# A minibinder against a Streptomyces haloacid dehalogenase

The starting design was a 75-residue minibinder that rested its first two helices, and the loop between them, against a largely helical patch of a haloacid dehalogenase from Streptomyces. All structures and effects on binding described here were computed, and none was measured in an experiment.

Target sequence: MPYRAVIFDFGGVLTTSLDDCARAFSKECGLPDDAYLHAVSVNPTGRRLYAELERGNITQEYWNSGIASLLDIDGTDLMRRALATLRPEHLIVDAARSIRSAGLKTAVLSNSMGMSPFNPYEPWQLENAHDAVVLSEQVRLRKPDRQIYQLTLDQLGCRGQDCIFVDDIEANLPPAHALGITTIHATSPTLTAERLQDLLGLPLSLPRR

Starting design: GKAAFRQFLEEFQEIIAGMDDDPDDIRDLKKILKNGVKNKGPDFVDVDDVDKMIDKAETIDDFDDLADKLKEILN

A model of the two together, with the target as the first chain:
Amino acid sequence: MPYRAVIFDFGGVLTTSLDDCARAFSKECGLPDDAYLHAVSVNPTGRRLYAELERGNITQEYWNSGIASLLDIDGTDLMRRALATLRPEHLIVDAARSIRSAGLKTAVLSNSMGMSPFNPYEPWQLENAHDAVVLSEQVRLRKPDRQIYQLTLDQLGCRGQDCIFVDDIEANLPPAHALGITTIHATSPTLTAERLQDLLGLPLSLPRR
Amino acid sequence: GKAAFRQFLEEFQEIIAGMDDDPDDIRDLKKILKNGVKNKGPDFVDVDDVDKMIDKAETIDDFDDLADKLKEILN
């Protein structure tokens, strides 16, 4: 096995489901269960707001007010409120730690929504836990644009064939594959850990005793 | 203040750059701009007058022109 690094998405891979989190927020606001998810991922204006936030072209405060306008809700600290139920996915967090302890590099490659005024990454201490952290708004590039994958490889000092990329969004996988990166579509934490274990020859999917 | 309202207008123009004149998007942009003017603009513009101007916007170019006009008032 010739792998030297594993690149992890953040949301829905190192964390619990963003979709579940979005539905919990809609419910808390007294909205239909899919209202927030629809505003950020289906509504064309909301998708534009989200994409421009991830590219660093608008502020989190502007995004808060824009999404709030679409939903006719209070926009104060909306990002923090919308992510309130997000939690670490411990099986994948522990797998990443084990991979790094085994001598491989790890990276985070996230389509990020900024770190100010609310920093959703703070509890994970990503810079301590990983060899590289690539956040879309900081580099003004986003998945699935090829350039952000190449930037991540450059920061790791690796070629595509040296790397595995783990992401729950299917559309993010083809550009990584085109660079020679082995991809995992992270549909569940258990299946993801099993695939990593098989590719790396490490005990990643077994319960700790 | 004035700087916050100018920043809002600049970010609004960033969002609309390259958008099409889809009627559903135009409706949503009216909501976004009206709320921004209401929350950040009352010290600088008559909100009711600007709301009427926003209601008349039918194209992305109309929104871009309106945002430019509002920024000019802040100068």

On helix 1 of the binder, Phe8, Glu11, Phe12 and Ile15 gathered around the target's Tyr62. The binder's loop ran past target Arg48, and helix 2 lay along target Asn43, Thr45, Gly66, Ser69 and Leu70. Each round made one or two substitutions in the working design, meaning the best design up to that point.

## Helix 1 and the surface around target Tyr62

Round 1 introduced I15K/D28P. The binder's Ile15 had nestled among target Leu49, Glu52, Ile58 and Tyr62, with its backbone hydrogen-bonded to Arg48. On binder helix 2, Asp28 had hydrogen-bonded to target Asn43 and rested against Thr45 and Leu70. The I15K/D28P variant was predicted to bind the target far less tightly than the working design.

It could not be placed reliably on the target, so any explanation was an inference. Lysine would bring a charge into a mostly nonpolar site, while proline would remove a hydrogen-bonding side chain and could distort helix 2. Either might have caused the loss.

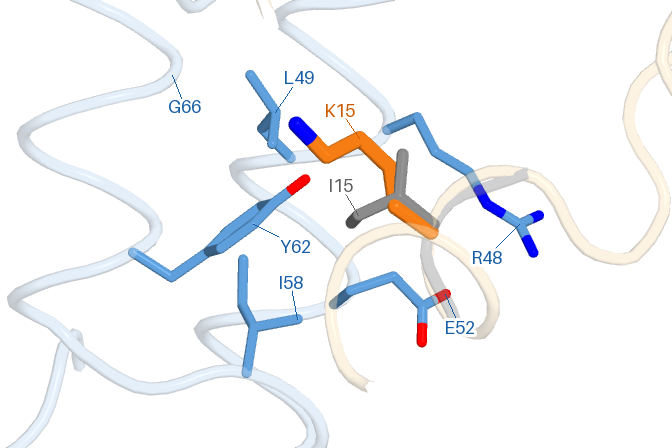
I15K laid onto the earlier design's pose, with the old side chain in gray, the new one in orange, and target residues including Leu49, Glu52, Ile58 and Tyr62 in blue. Each close-up shows one of several predicted models, with close polar atoms joined by dashes; the discussion ignores those that don't recur across predictions.

Round 2 tried E11H/M19E. The binder's Glu11 had lain against target Ile58, Thr59 and Tyr62, hydrogen-bonding to the backbone and side chain of Thr59. Met19, in the binder's loop, had leaned on target Arg48. In comparison to the working design, the binder carrying E11H/M19E showed a large loss of predicted affinity.

No dependable model of the complex emerged. Histidine probably could not reproduce the hydrogen bonds of the carboxylate, and any attraction between the new Glu19 and target Arg48 was not enough to rescue the pair.

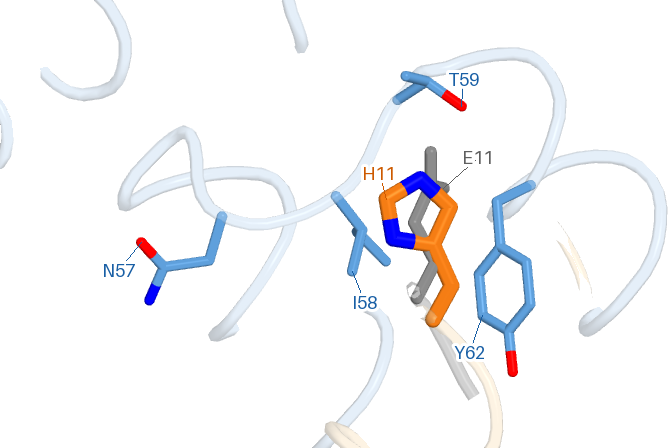
E11H beside target Asn57, Ile58, Thr59 and Tyr62.

Round 3 made I15L alone, changing the binder side chain that sat among target Leu49, Glu52, Ile58 and Tyr62. Scoring I15L suggested poorer binding to the target than the working design had.

The leucine's contacts remained uncertain. Leucine matches isoleucine in size and is similarly hydrophobic, but it branches one carbon farther from the backbone, so this site appeared to be sensitive to shape.

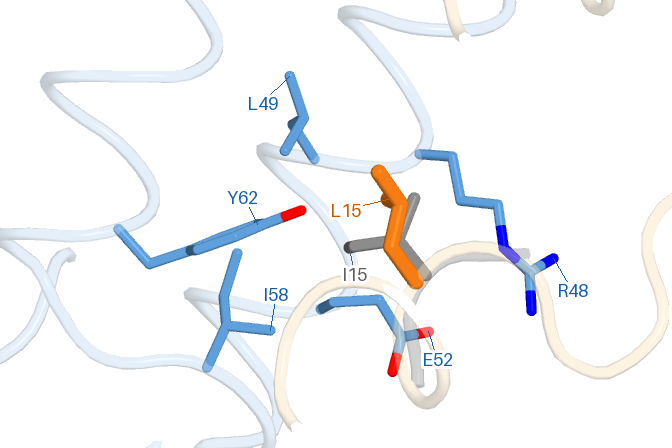
I15L among target Arg48, Leu49, Glu52, Ile58 and Tyr62.

## The loop and its neighbors at target Arg48

Round 4 combined I15D/M19Y. Both original binder residues had reached target Arg48, Met19 by packing and Ile15 through its backbone, while the isoleucine side chain occupied the site beside target Leu49 and Tyr62. With I15D/M19Y engineered into the binder, the target was expected to find it a looser partner than the working design.

The variant had no trustworthy bound position. A plausible cost was putting aspartate against nonpolar side chains and near the negative charge of target Glu52, although the tyrosine's share could not be separated out.

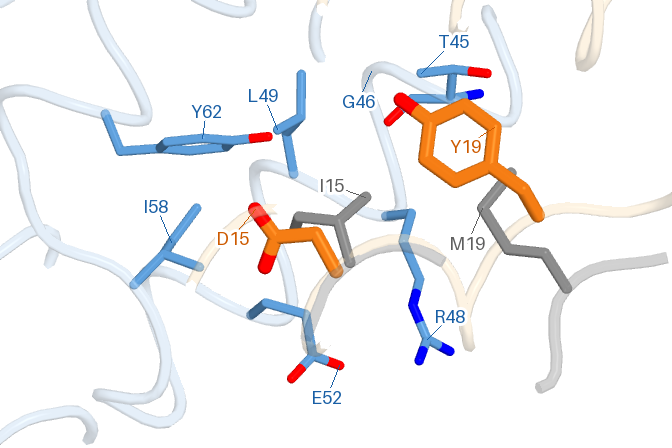
I15D/M19Y laid onto the earlier design's pose, near target Thr45, Arg48, Leu49, Glu52, Ile58 and Tyr62.

Round 5 tested A17N in the binder's loop, where Ala17 had made a backbone hydrogen bond to target Arg48. The binder with A17N was predicted to bind the target about as avidly as the working design.

Asn17 kept the same bond. A contact made through the main chain can survive a change of side chain, which probably explained the tolerance. The substitution was not kept.

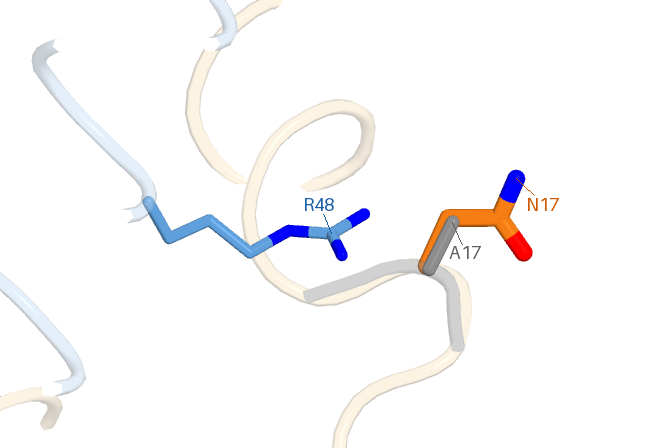
A17N next to target Arg48.

Round 6 paired M19F/K31M. The binder's Met19 had rested on target Arg48, and its Lys31, on helix 2, had only grazed target Ser69 and Leu70. Given M19F/K31M, the binder was predicted to bind the target worse than the working design.

The modelled complex was too uncertain to supply new contacts. A rigid ring may have fitted the loop less well than flexible methionine, or the lysine's charge may have mattered despite its light contact.

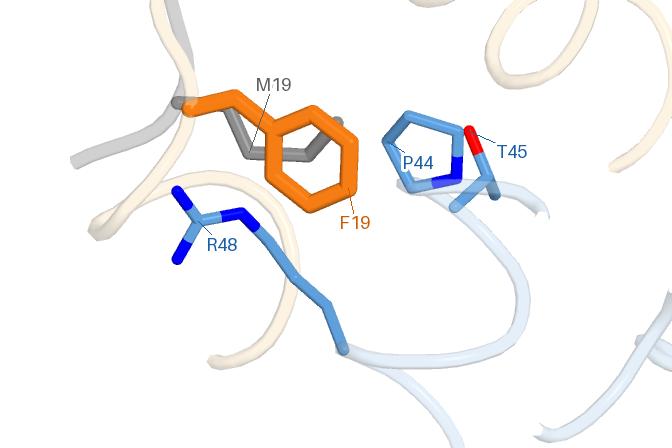
M19F with target Pro44, Thr45 and Arg48.

## Helix 2 over target Gly66 and Ser69

Round 7 made I32N. The binder's Ile32 had sat directly against target Gly66. The I32N variant was expected to bind the target much less tightly than the working design.

No reliable binding arrangement was found. Glycine leaves a shallow hollow on a helix surface, which a nonpolar side chain from a partner can cover. Asparagine probably covered it poorly, and its amide would have had to shed water to do so.

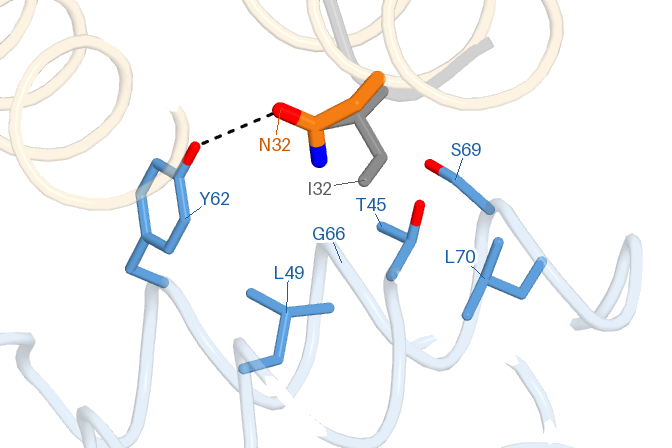
I32N facing target Gly66, with Thr45, Leu49, Tyr62, Ser69 and Leu70 also drawn.

Round 8 tried I32T/N35F, replacing the binder's isoleucine over target Gly66 and the asparagine that had hydrogen-bonded to target Ser69. Compared with the working design, the binder carrying I32T/N35F showed a steep drop in computed affinity.

Its placement was again unresolved. Threonine branches like isoleucine but is smaller and more polar, so the result agreed with a need for nonpolar bulk at binder position 32. The phenylalanine, whose side chain could not keep the hydrogen bond, may also have contributed.

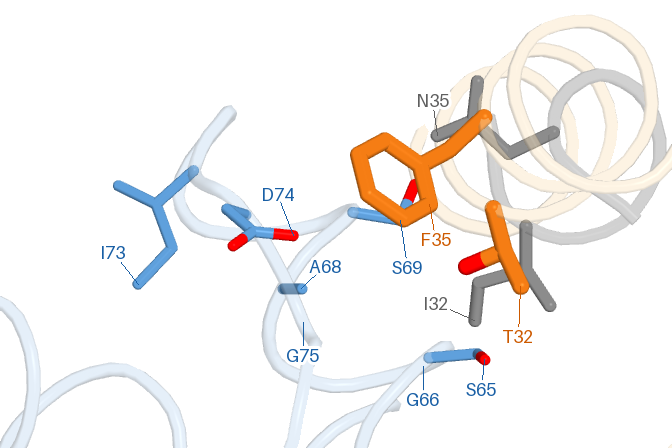
I32T/N35F beside target residues including Ser65, Gly66, Ala68 and Ser69.

## Along the target helix bearing Thr45 and Arg48

Round 9 introduced A17S/L29N, still on the starting sequence. The backbone of binder Ala17 had bonded to target Arg48, and binder Leu29 had just brushed target Thr45. Scoring A17S/L29N suggested far better binding to the target, and this variant became the working design.

The new residues themselves made little contact: Ser17 only skimmed target Arg48, as Asn29 did target Thr45. Elsewhere, binder Ile15 gained packing against target Arg48 and binder Lys31 formed a salt bridge with target Asp72, while binder Glu14 lost touch with target Asn57. The local contacts did not explain the gain. A small shift in how the binder sat might have, but neither substitution could be credited alone.

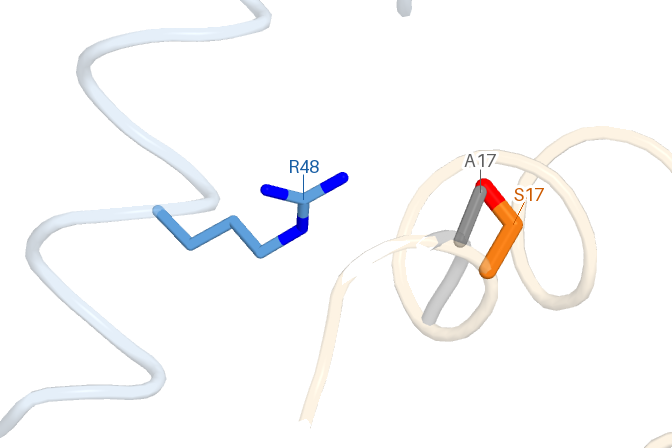
A17S next to target Arg48.

Round 10 applied I15Y/D28Q. The binder's Ile15 now touched target Arg48, Leu49, Glu52, Ile58 and Tyr62, and its Asp28 still bonded to target Asn43 while resting on Thr45 and Leu70. With I15Y/D28Q built in, the binder was predicted to be a far looser partner for the target than the working design.

New contacts could not be assigned with confidence. Tyrosine was probably too bulky for a site where even leucine had been disfavored, and the longer, neutral glutamine may have missed the bond to target Asn43.

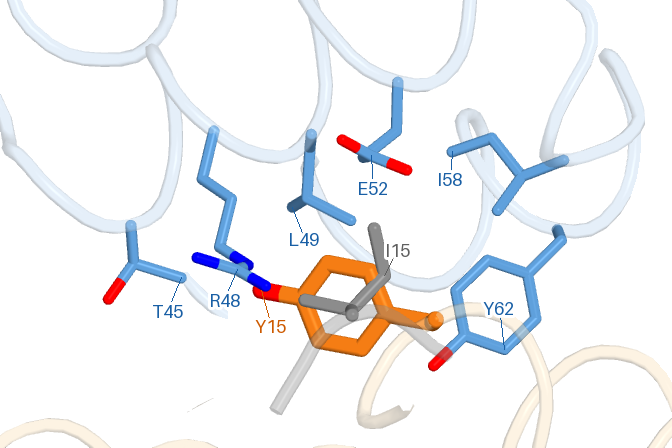
I15Y among target Thr45, Arg48, Leu49, Glu52, Ile58 and Tyr62.

Round 11 changed two aspartates on binder helix 2 with D25N/D28L. Asp25 had hydrogen-bonded to target Thr45, and Asp28 to target Asn43. The binder with D25N/D28L was expected to bind the target far less avidly than the working design.

The prediction gave no clear bound structure. A leucine side chain cannot hydrogen-bond, so losing the link to target Asn43 was a reasonable suspect, though the pair also removed two negative charges.

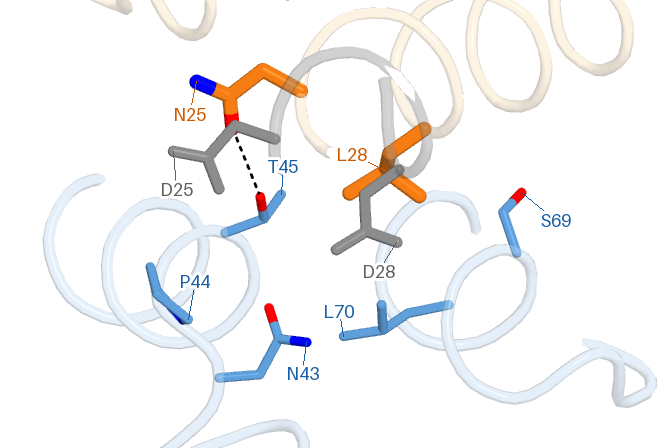
D25N/D28L with target Asn43, Pro44, Thr45, Ser69 and Leu70.

Round 12 made D25I alone, at the binder aspartate that had bonded to target Thr45. Given D25I, the binder was predicted to bind the target better, and the substitution joined A17S/L29N in the working design.

Ile25 settled against target Pro44, whose ring offers a nonpolar surface. Binder Asn29 now hydrogen-bonded to target Thr45, and binder Asp28 no longer packed against that threonine. The gain probably came from adding a hydrophobic contact while Thr45 kept a polar partner. It also showed that the charge at binder position 25 was dispensable in the model, which made D28L the likelier cause in round 11.

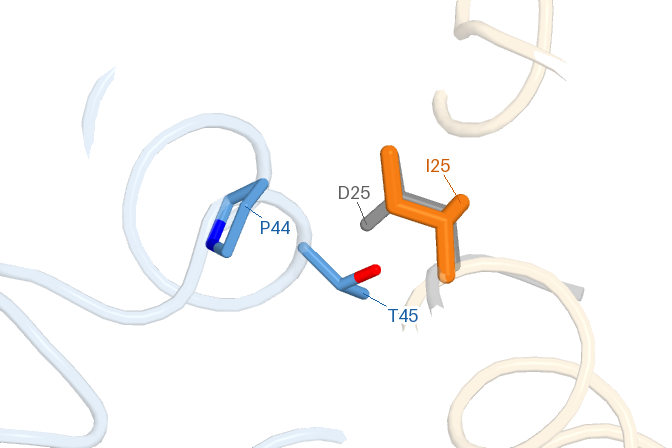
D25I beside target Pro44 and Thr45.

## The helix 1 face, from target Glu52 to Tyr62

Round 13 tried F8D/F12Y. Both of these binder phenylalanines had lain against target Tyr62. The F8D/F12Y variant was predicted to bind the target about as well as the working design, and it was not adopted.

Asp8 still touched target Tyr62, Tyr12 made only glancing contact with it, and binder Ile32 lost a contact it had acquired with target Ser69. The two phenylalanines apparently contributed less than their size suggested, perhaps because they lay where water could still reach a polar replacement.

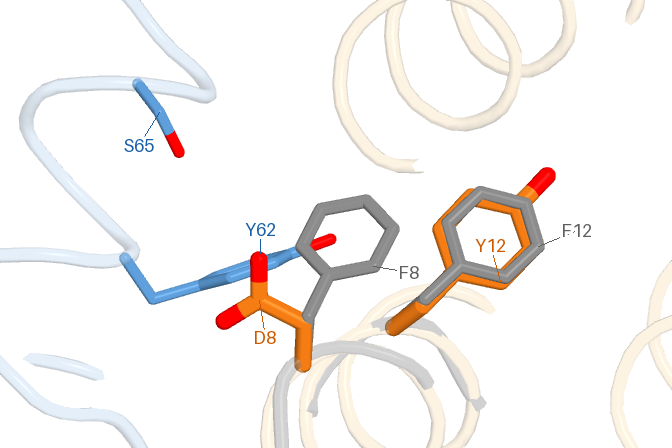
F8D/F12Y near target Tyr62 and Ser65.

Round 14 combined E11G/D28Q. The binder's Glu11 had hydrogen-bonded to target Thr59 and also lain against Ile58 and Tyr62. Its Asp28 had bonded to target Asn43 and touched Leu70. Relative to the working design, the binder carrying E11G/D28Q showed a large loss of modelled affinity.

It took up no convincing position on the target. Glycine would remove all of the glutamate's side-chain contacts and could loosen helix 1. However, D28Q had also been part of the large predicted loss in round 10, so the blame could not go to glycine alone.

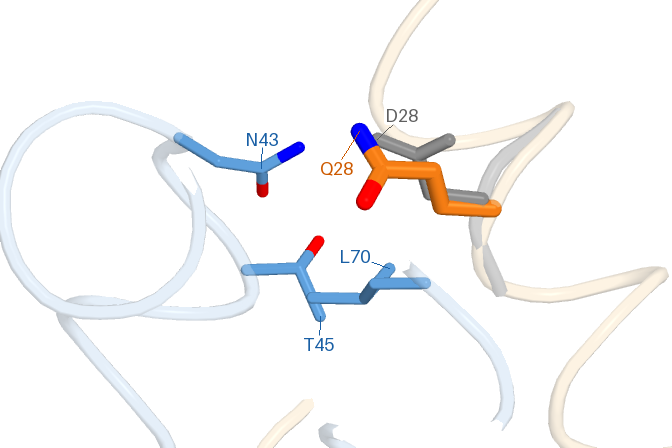
D28Q laid onto the earlier design's pose, with target Asn43, Thr45 and Leu70.

Round 15 tested E14I/M53L. The binder's Glu14 had sat near the like charge of target Glu52, while Met53, on binder helix 3, had made no consistent contact with the target. Scoring E14I/M53L suggested essentially unchanged binding, and the working design stayed as it was.

Ile14 packed against target Glu52 and Asn57, and Leu53 likewise had no lasting contact. Exchanging a possible repulsion for packing might have been expected to help, and the contacts did not explain why the pair came out level.

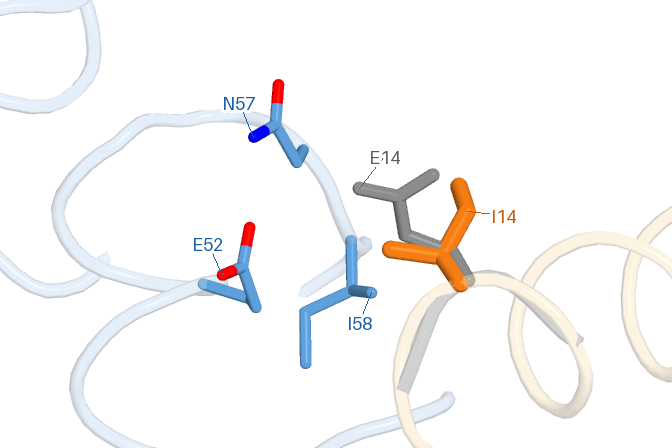
E14I beside target Glu52, Asn57 and Ile58.

## The whole interface

The best design carried A17S/D25I/L29N. It was predicted to bind far better than the starting design, and its interface was modelled with confidence.

Final design: GKAAFRQFLEEFQEIISGMDDDPDIIRDNKKILKNGVKNKGPDFVDVDDVDKMIDKAETIDDFDDLADKLKEILN

In this model, binder Ser17 made a backbone hydrogen bond to target Arg48, and binder Met19 spread across target Pro44, Thr45 and Arg48. Binder Lys31 bonded to the backbone of target Ser69 and Leu70 while keeping its salt bridge with Asp72.

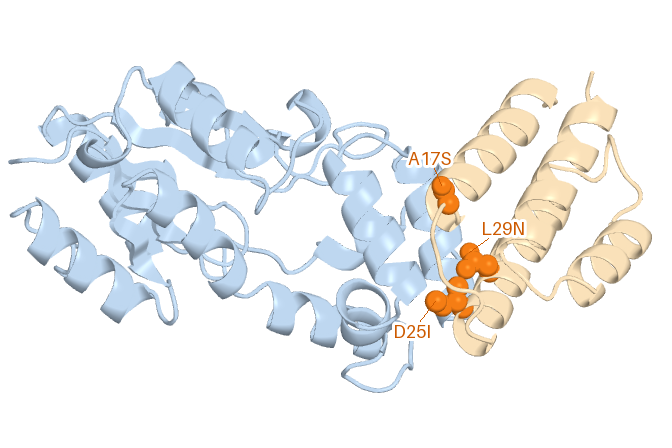
The whole final complex, with the target in pale blue, the binder in pale orange and the side chains that differ from the start as orange spheres.

The predictions favored a binder with two well-fitted nonpolar anchors: Ile15 in the site lined by target Leu49, Ile58 and Tyr62, and Ile32 over target Gly66. Single substitutions supported both. Around them, the favored design kept carboxylates as hydrogen-bond acceptors, Glu11 for target Thr59 and Asp28 for target Asn43. It also kept a flexible Met19, a positive Lys31 near target Asp72 and a polar Asn35 at target Ser69, although these five positions were tested only in paired substitutions.

Opposite target Pro44 and Thr45, the predictions preferred a hydrophobic residue at binder position 25, in a design that already carried Asn29 and Ser17. Binder positions 8, 12, 14 and 53 tolerated the replacements tried. The changes to avoid were those that altered the shape or charge of the binder's Ile15, made its position 32 polar, or removed the carboxylates at its positions 11 and 28.